The target was a pyridoxamine 5'-phosphate oxidase family protein from the Terrabacteria group.

Target sequence: MKNLSEEAEKIMTERFGKDTVIALATVENKIPYVRYVNAYYENGAFYIITYALSNKMKHMESNPVIAIAGEWFTAHGKGINLGWFGKEENHKIAKRLKKVFSEWIDNGHNNFDDENTKKTGFSSDS

Starting minibinder: MIKFKLEKIKDGIYELDIDGGKIIFKLDPKLLKKKKVFNFVSSDDKGKEYEIDALVKDGEVSVFVEEIF

A model of the two together, with the target as the first chain:
């Protein structure tokens, strides 16, 4: 998403500039897959934190084409793996996401066997 | 299509039966009012791995399941 009008950006920020849920579609071998993700919109990009070895991350690595859907909104975009959440290059966005997802981000997954849980950043420029 | 049955064992503990394999997973009851999607990987009692999205809406949990190869 590029060069939104001021009105459109205001609507996007009001709807999605918070801890929200969107549908994220990815593609592997011409087969579409879709799931819900916790997401945050800022400046033309949706950010998610997800398990690094998830199917969605594997799909985006081989084919970055994605689609998203939210409340009265759909878009196509490119999935960008920003790497590990704690990585130095991600400090600014990670700090933002810690605020946005503050009610749950420090507790991670609630499965006591989640020792392999990893966090990653993701953005969509649709 | 994956056939599955989700059952709440007790507060925060769920059993997911997929094609005869069983997964027991925990969601922290304190987070059920805060986090809407829980995404994790788990193995059933036959060793088969699944990616699970547990969706929380109005205090109720439903699941979305994907196989992992």
């Amino acid at each position: 998403m590029k060069n939104l009008s001021e009105e459109a950006e205001k609507i996007m920020t009001e709807r999605f500039g918070k801890d929200t849920v969107i549908a994220l579609a990815t593609v592997e071998n011409k087969i579409p897959y879709v799931r819900y993700v916790n997401a945050y919109y800022e400046n033309g990009a949706f950010y998610i934190i997800t398990y690094a070895l998830s199917n969605k991350m594997k799909h985006m690595e081989s084919n970055p084409v994605i689609a998203i859907a939210g409340e009265w909104f759909t878009a196509h975009g490119k999935g960008i793996n920003l790497g590990w959440f704690g990585k130095e290059e991600n400090h600014k966005i990670a700090k933002r996401l810690k605020k946005v997802f503050s009610e749950w981000i420090d507790n991670g997954h609630n499965n006591f066997d989640d020792e392999n849980t990893k966090k990653t950043g993701f953005s969509s420029d649709s | 299509m994956i056939k599955f049955k989700l059952e709440k064992i007790k507060d925060g503990i769920y059993e997911l039966d997929i094609d005869g394999g069983k997964i027991i997973f925990k969601l922290d009851p304190k987070l059920l009012k805060k986090k809407k999607v829980f995404n994790f990987v788990s193995s059933d009692d036959k060793g088969k791995e699944y990616e699970i999205d547990a969706l929380v809406k109005d205090g109720e949990v439903s699941v979305f399941v994907e196989e992992i190869f």

Every structure and binding outcome here was computed, not measured.

## Design 1: V37L, N39Q, E51T

Once V37L, N39Q and E51T were in the sequence, predicted affinity was lower. The binder's V37 had touched target V21 and Y36, its N39 had hydrogen-bonded to target T50 and K56, and its E51 had formed a salt bridge with that same lysine. The variant could not be placed reliably. Disturbing the lysine's partners may have been costly, though no substitution was tested alone.

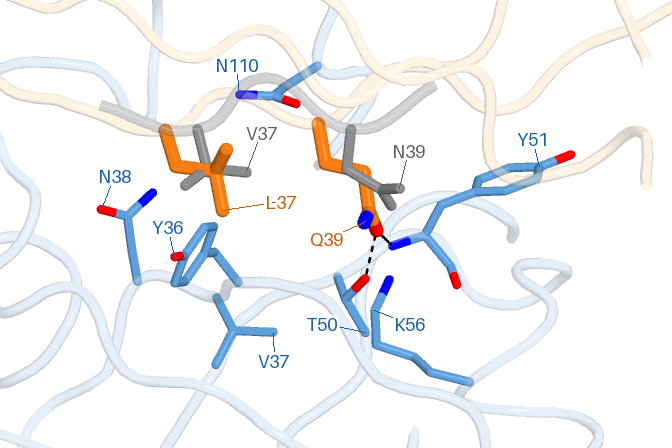
N39Q and V37L near target Y36, T50 and K56, with old side chains gray, new ones orange and target residues blue. These views use one predicted model apiece and draw its polar contacts as dashes; a bond that most other predictions lack is treated as absent in the text.

## Design 2: K34L, K35F, F64N

As for K34L, K35F and F64N, the binder was predicted to bind about as well as before. L34 still touched target E103, F35 traded target W104 for V21, and N64 grazed target V34 and R35. Binder V37 lost target V21, so the packing seemed merely redistributed. The starting design remained the incumbent.

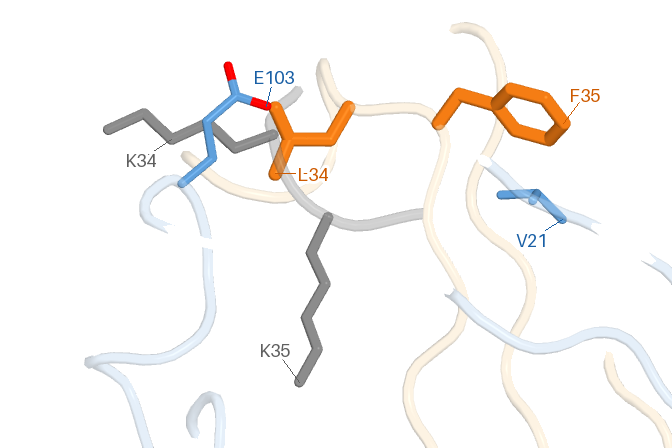
K35F and K34L beside target V21 and E103, with the old binder laid onto the new pose.

## Design 3: K36E, L55Y, F64V

Next to the incumbent, the K36E, L55Y and F64V variant was predicted to bind worse. Binder K36 had rested on target V21, and binder L55 on target Y36. No dependable pose emerged to show whether reversed charge, added bulk or something else was responsible.

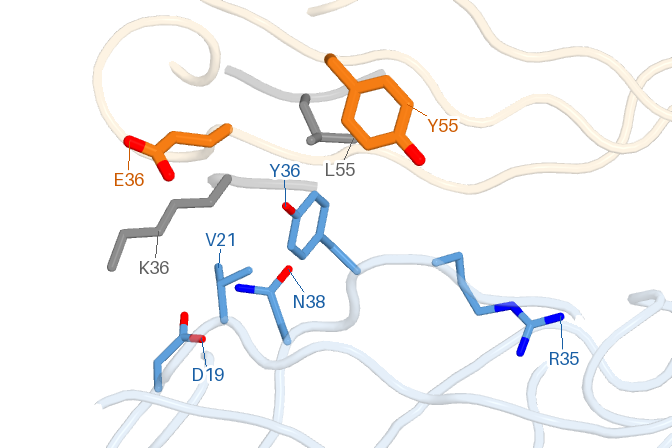
K36E and L55Y near target D19, V21 and Y36.

## Design 4: F25Y, N39I

With F25Y and N39I in place, computed affinity fell. Binder F25 had made no lasting contact, whereas isoleucine could not reproduce N39's side-chain hydrogen bonds to target T50 and K56. That made N39I the likelier cause, although the new pose was uncertain.

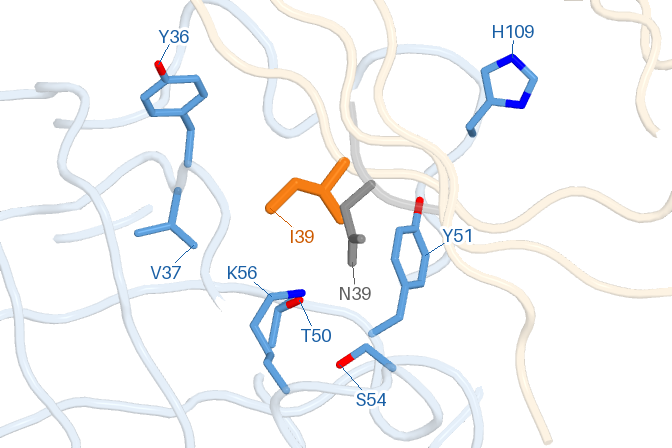
N39I near target T50, Y51 and K56.

## Design 5: K36R, F64Y, E66R

As for K36R, F64Y and E66R, the binder ended up with weaker predicted binding. Its E66 had paired with target R35 and hydrogen-bonded to target N55. An arginine there would plausibly repel R35, but there was no trustworthy pose to confirm it.

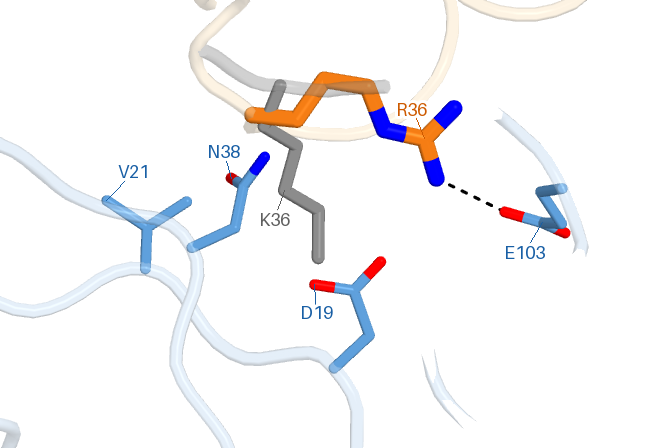
K36R near target D19, V21 and E103.

## Design 6: F25R, F64V, E66D

Compared with the incumbent, the F25R, F64V and E66D variant was predicted to bind about equally well, and was not kept. Neither R25 nor V64 engaged the target steadily. The shorter D66 lost the salt bridge to target R35 and only brushed target N55. However, binder D53 now touched that arginine and binder E51 gained a hydrogen bond to that asparagine, perhaps compensating.

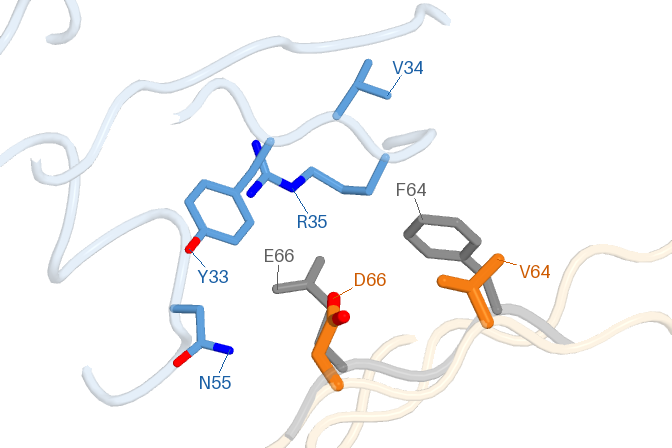
E66D and F64V near target Y33, R35 and N55.

## Design 7: N39E, I68Y

Once N39E and I68Y were in the sequence, predicted affinity was far higher. Binder E39 kept the hydrogen bond to target T50, formed a salt bridge with target K56, and lay against target Y51 while bonding to its backbone. Binder I68 had scarcely reached the target, but Y68 packed against target L53 and K58 and hydrogen-bonded to the L53 backbone. Either the charge pairing or the tyrosine's reach could have helped, and both substitutions were carried forward.

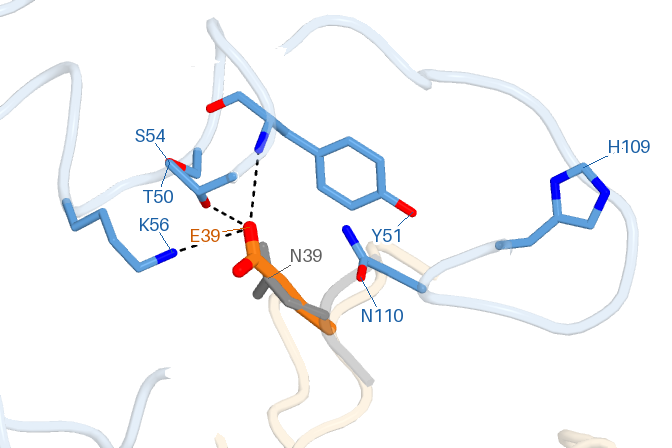
N39E among target T50, Y51 and K56.

## Design 8: F38H, E39I

As for F38H and E39I, modelled binding ended up far worse. Binder F38 had lacked a steady partner, while E39 had made polar contacts with target T50, Y51 and K56. Putting a branched hydrocarbon in that polar site probably explained the absence of a convincing pose.

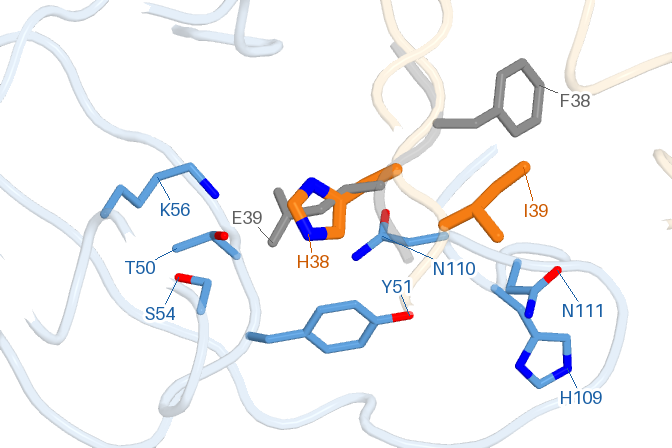
E39I and F38H near target T50, K56 and H109, with the variant laid onto the earlier design's pose.

## Design 9: G21D, K35P, F40Y

Next to the incumbent, the G21D, K35P and F40Y variant was expected to bind worse. Binder K35 had touched target W104 and hydrogen-bonded to target N110; proline met target V21 instead. Binder residue 40 moved from target N111 to H109, and binder D21 made no steady contact. Packing on target E103 and N107 also disappeared, suggesting a looser hold on that loop despite new contacts from binder K36.

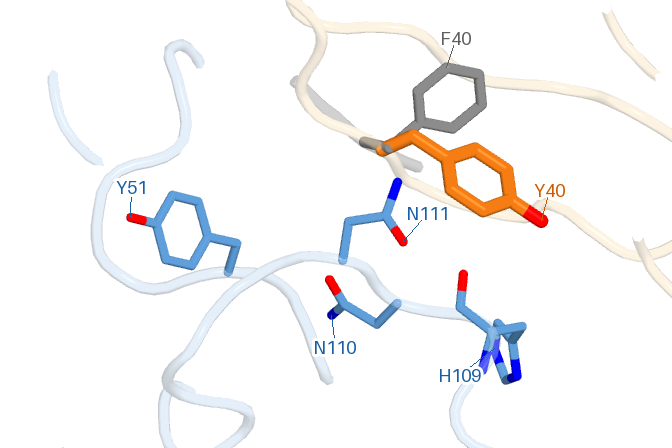
F40Y near target H109, N110 and N111.

## Design 10: K34Y, F69M

Once K34Y and F69M were introduced, predicted affinity dropped. Yet both positions gained contacts: Y34 reached target W104 and the E103 backbone, and M69 settled against target E28, N55 and H59. Meanwhile, binder L31 and K35 lost target W104, and binder K36 shifted onto it from target V21. That rearrangement may have outweighed the local gains.

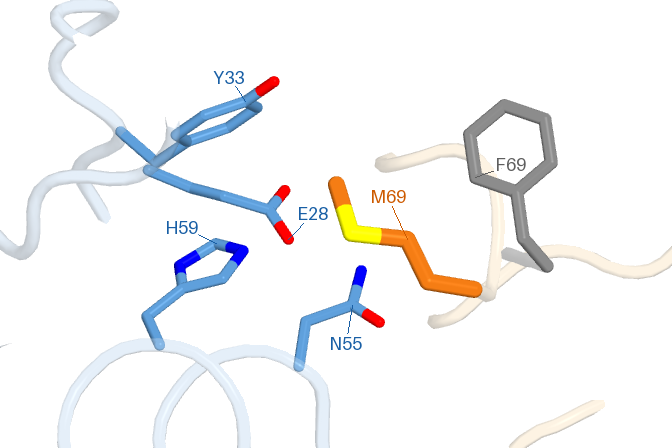
F69M near target E28, N55 and H59.

## Design 11: E39M, Y68W

As for E39M and Y68W, the binder was predicted to bind far worse. M39 lay against target Y51 and S54 but lost the glutamate's hydrogen bonds and its salt bridge to target K56. W68 kept the bond to the target's L53 backbone, while exchanging packing on target L53 and K58 for Y51. Nonpolar contact seemed a poor replacement for charge pairing, though the tryptophan may have contributed.

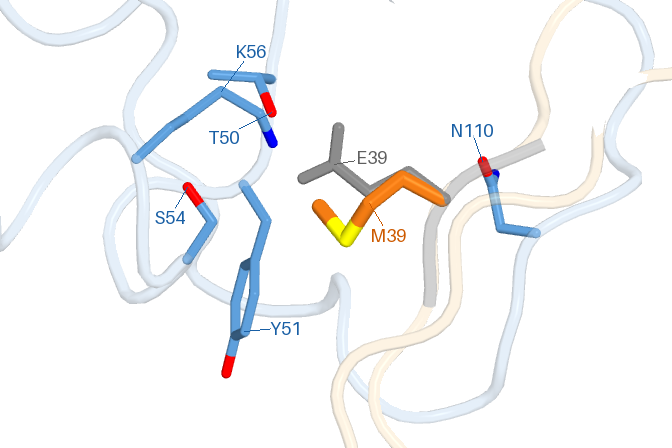
E39M near target Y51, S54 and K56.

## Design 12: F25Y, K26L, F40Y

Against the incumbent, the F25Y, K26L and F40Y variant had weaker computed binding. Binder F40 had rested on target N111, which binder K26 had also grazed, and none of the new residues held a steady contact. F40Y had now appeared in two setbacks, hinting that its added hydroxyl suited this spot poorly.

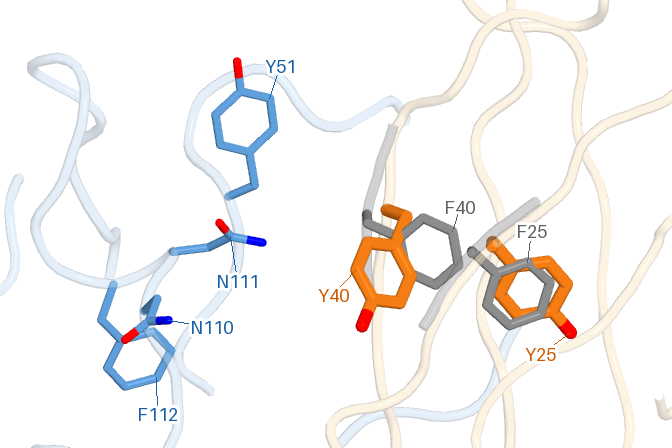
F40Y and F25Y with target N110, N111 and F112.

## Design 13: K36L, F38H, F64N

Once K36L, F38H and F64N were in the sequence, predicted affinity was higher, and this became the incumbent. Binder residue 36 moved from target V21 to W104, whose aromatic ring offers leucine a good hydrophobic partner. Binder K35 and L55 took over target V21, and binder K34 formed a salt bridge with target E103. Binder residue 64 exchanged target Y36 for R35, while H38 had no steady contact. Credit could not be divided, but tolerance of F38H here pointed to E39I as the problem in design 8.

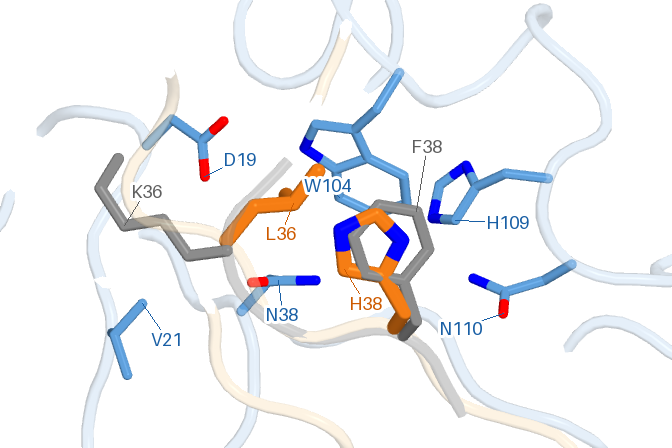
K36L and F38H near target V21, W104 and H109.

## Design 14: L31Y, K34L, K35N

As for L31Y, K34L and K35N, the binder ended up with better predicted binding, and all three were kept. Where L31 had only skimmed the target loop, Y31 packed against its W104, N107 and H109 and hydrogen-bonded to N107. Binder L34 gave up the salt bridge but touched both target E103 and W104, while binder N35 bonded through its backbone to target N38. Binder L36 also reached target H109, so fuller coverage of this loop plausibly explained the gain.

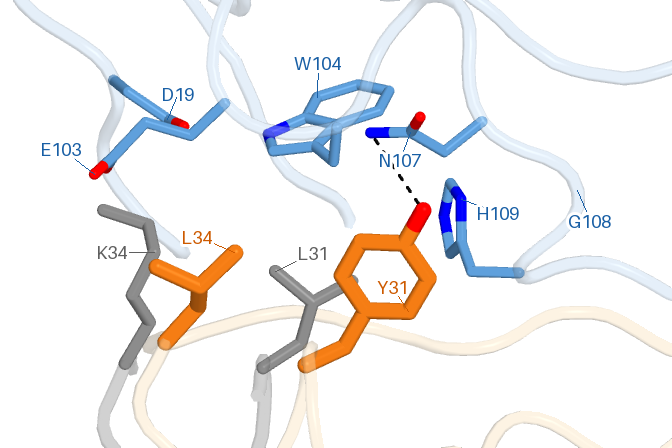
L31Y and K34L beside target E103, W104, N107 and H109.

## Design 15: I9L, G21D, V41I

Next to the incumbent, the I9L, G21D and V41I variant was predicted to bind worse. Binder residue 41 switched from target F112 to Y51, and binder positions 9 and 21 had no steady contacts before or after. The contacts explained little; replacing glycine might have strained the binder's own fold.

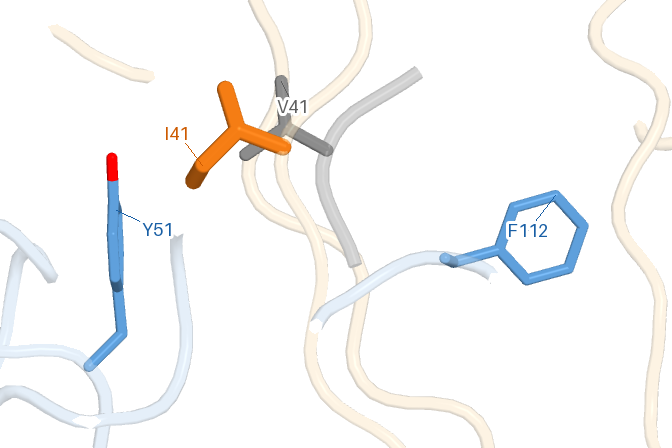
V41I with target Y51 and F112.

## Design 16: V41I, V56T

With V41I and V56T in place, predicted affinity was essentially unchanged, and the incumbent stayed. I41 left target F112 and just brushed target L53, while T56 found no lasting partner. Binder Y31 and L36 lost target H109, but binder Y68 gained target K58. This suggested that I9L or G21D, more than V41I, had hurt the previous design.

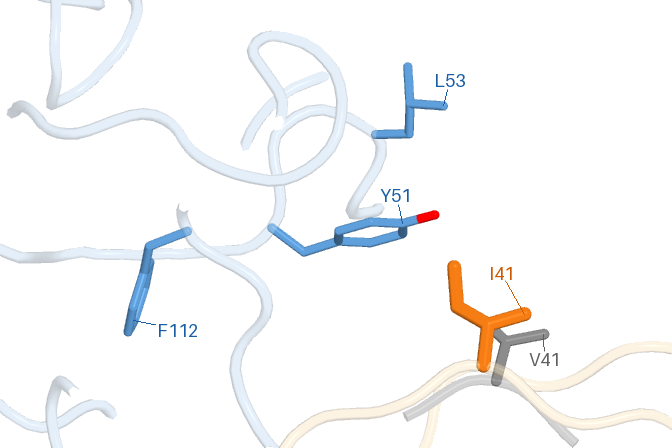
V41I with target Y51, L53 and F112.

## Design 17: L36Q, E39A, E66F

As for L36Q, E39A and E66F, predicted binding ended up far weaker, with no reliable pose. Together they removed the leucine on target W104 and H109 and the acids paired with target K56 and R35. Any of these losses could have mattered, and the result matched earlier replacements of binder E39.

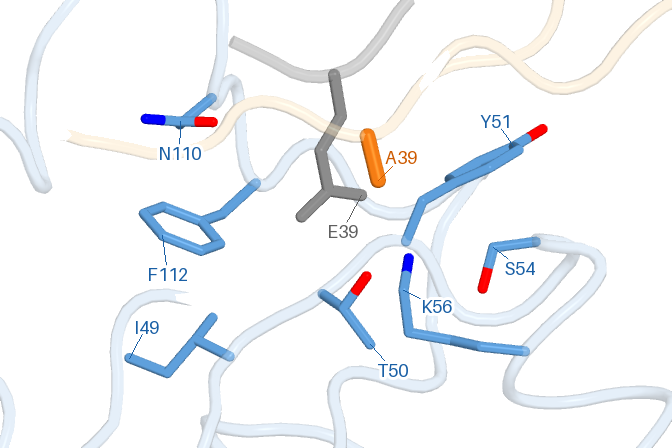
E39A near target T50, K56 and F112.

## Design 18: D44S, F69R

Beside the incumbent, the D44S and F69R variant was predicted to bind far worse. Binder D44 had made no steady contact and F69 had only grazed target K58, so the old contacts did not explain it, and the new pose was uncertain. Repulsion between the arginine and that lysine was one possibility.

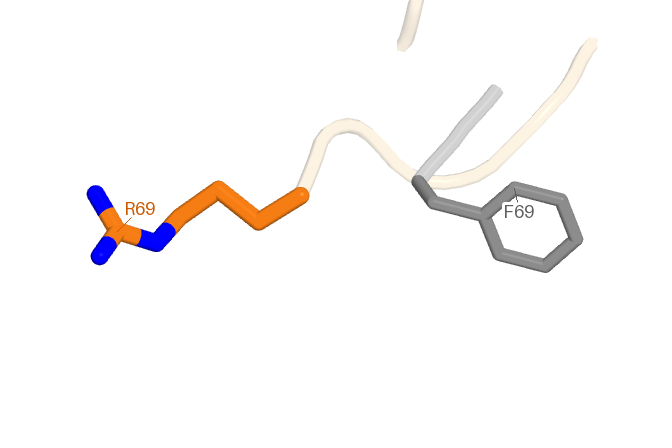
F69R, with no target residue close enough to be drawn.

## What the predictions favored

Design 14 was the best overall, with far better predicted binding than the start and a confidently modelled interface. It carried L31Y, K34L, K35N, K36L, F38H, N39E, F64N and I68Y.

Final sequence: MIKFKLEKIKDGIYELDIDGGKIIFKLDPKYLKLNLVHEFVSSDDKGKEYEIDALVKDGEVSVNVEEYF

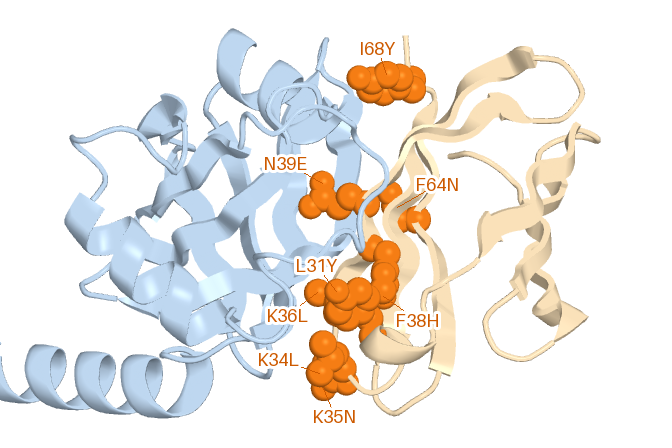
The whole final complex, with the target pale blue, the binder pale orange and side chains that differ from the start as orange spheres.

Because substitutions always came in groups, preferences at single positions remained inferences. The predictions most consistently favored glutamate at binder position 39, facing target T50 and sharing target K56 with binder E51. They also favored tyrosine at 31 and leucines at 34 and 36 around target W104, and tyrosine at 68 bonding to the target's L53 backbone. Hydrophobic binder residues V37 and L55 covered target Y36, while binder E66 met target R35 and N55, with aspartate apparently tolerated in its place.

The predictions disfavored designs with a nonpolar residue at binder position 39, arginine or phenylalanine at 66, tyrosine at 40, aspartate at 21, or a replacement for F69. Overall, they favored a binder that offered acids to the target's K56 and R35, and aromatic or aliphatic side chains to its W104 loop.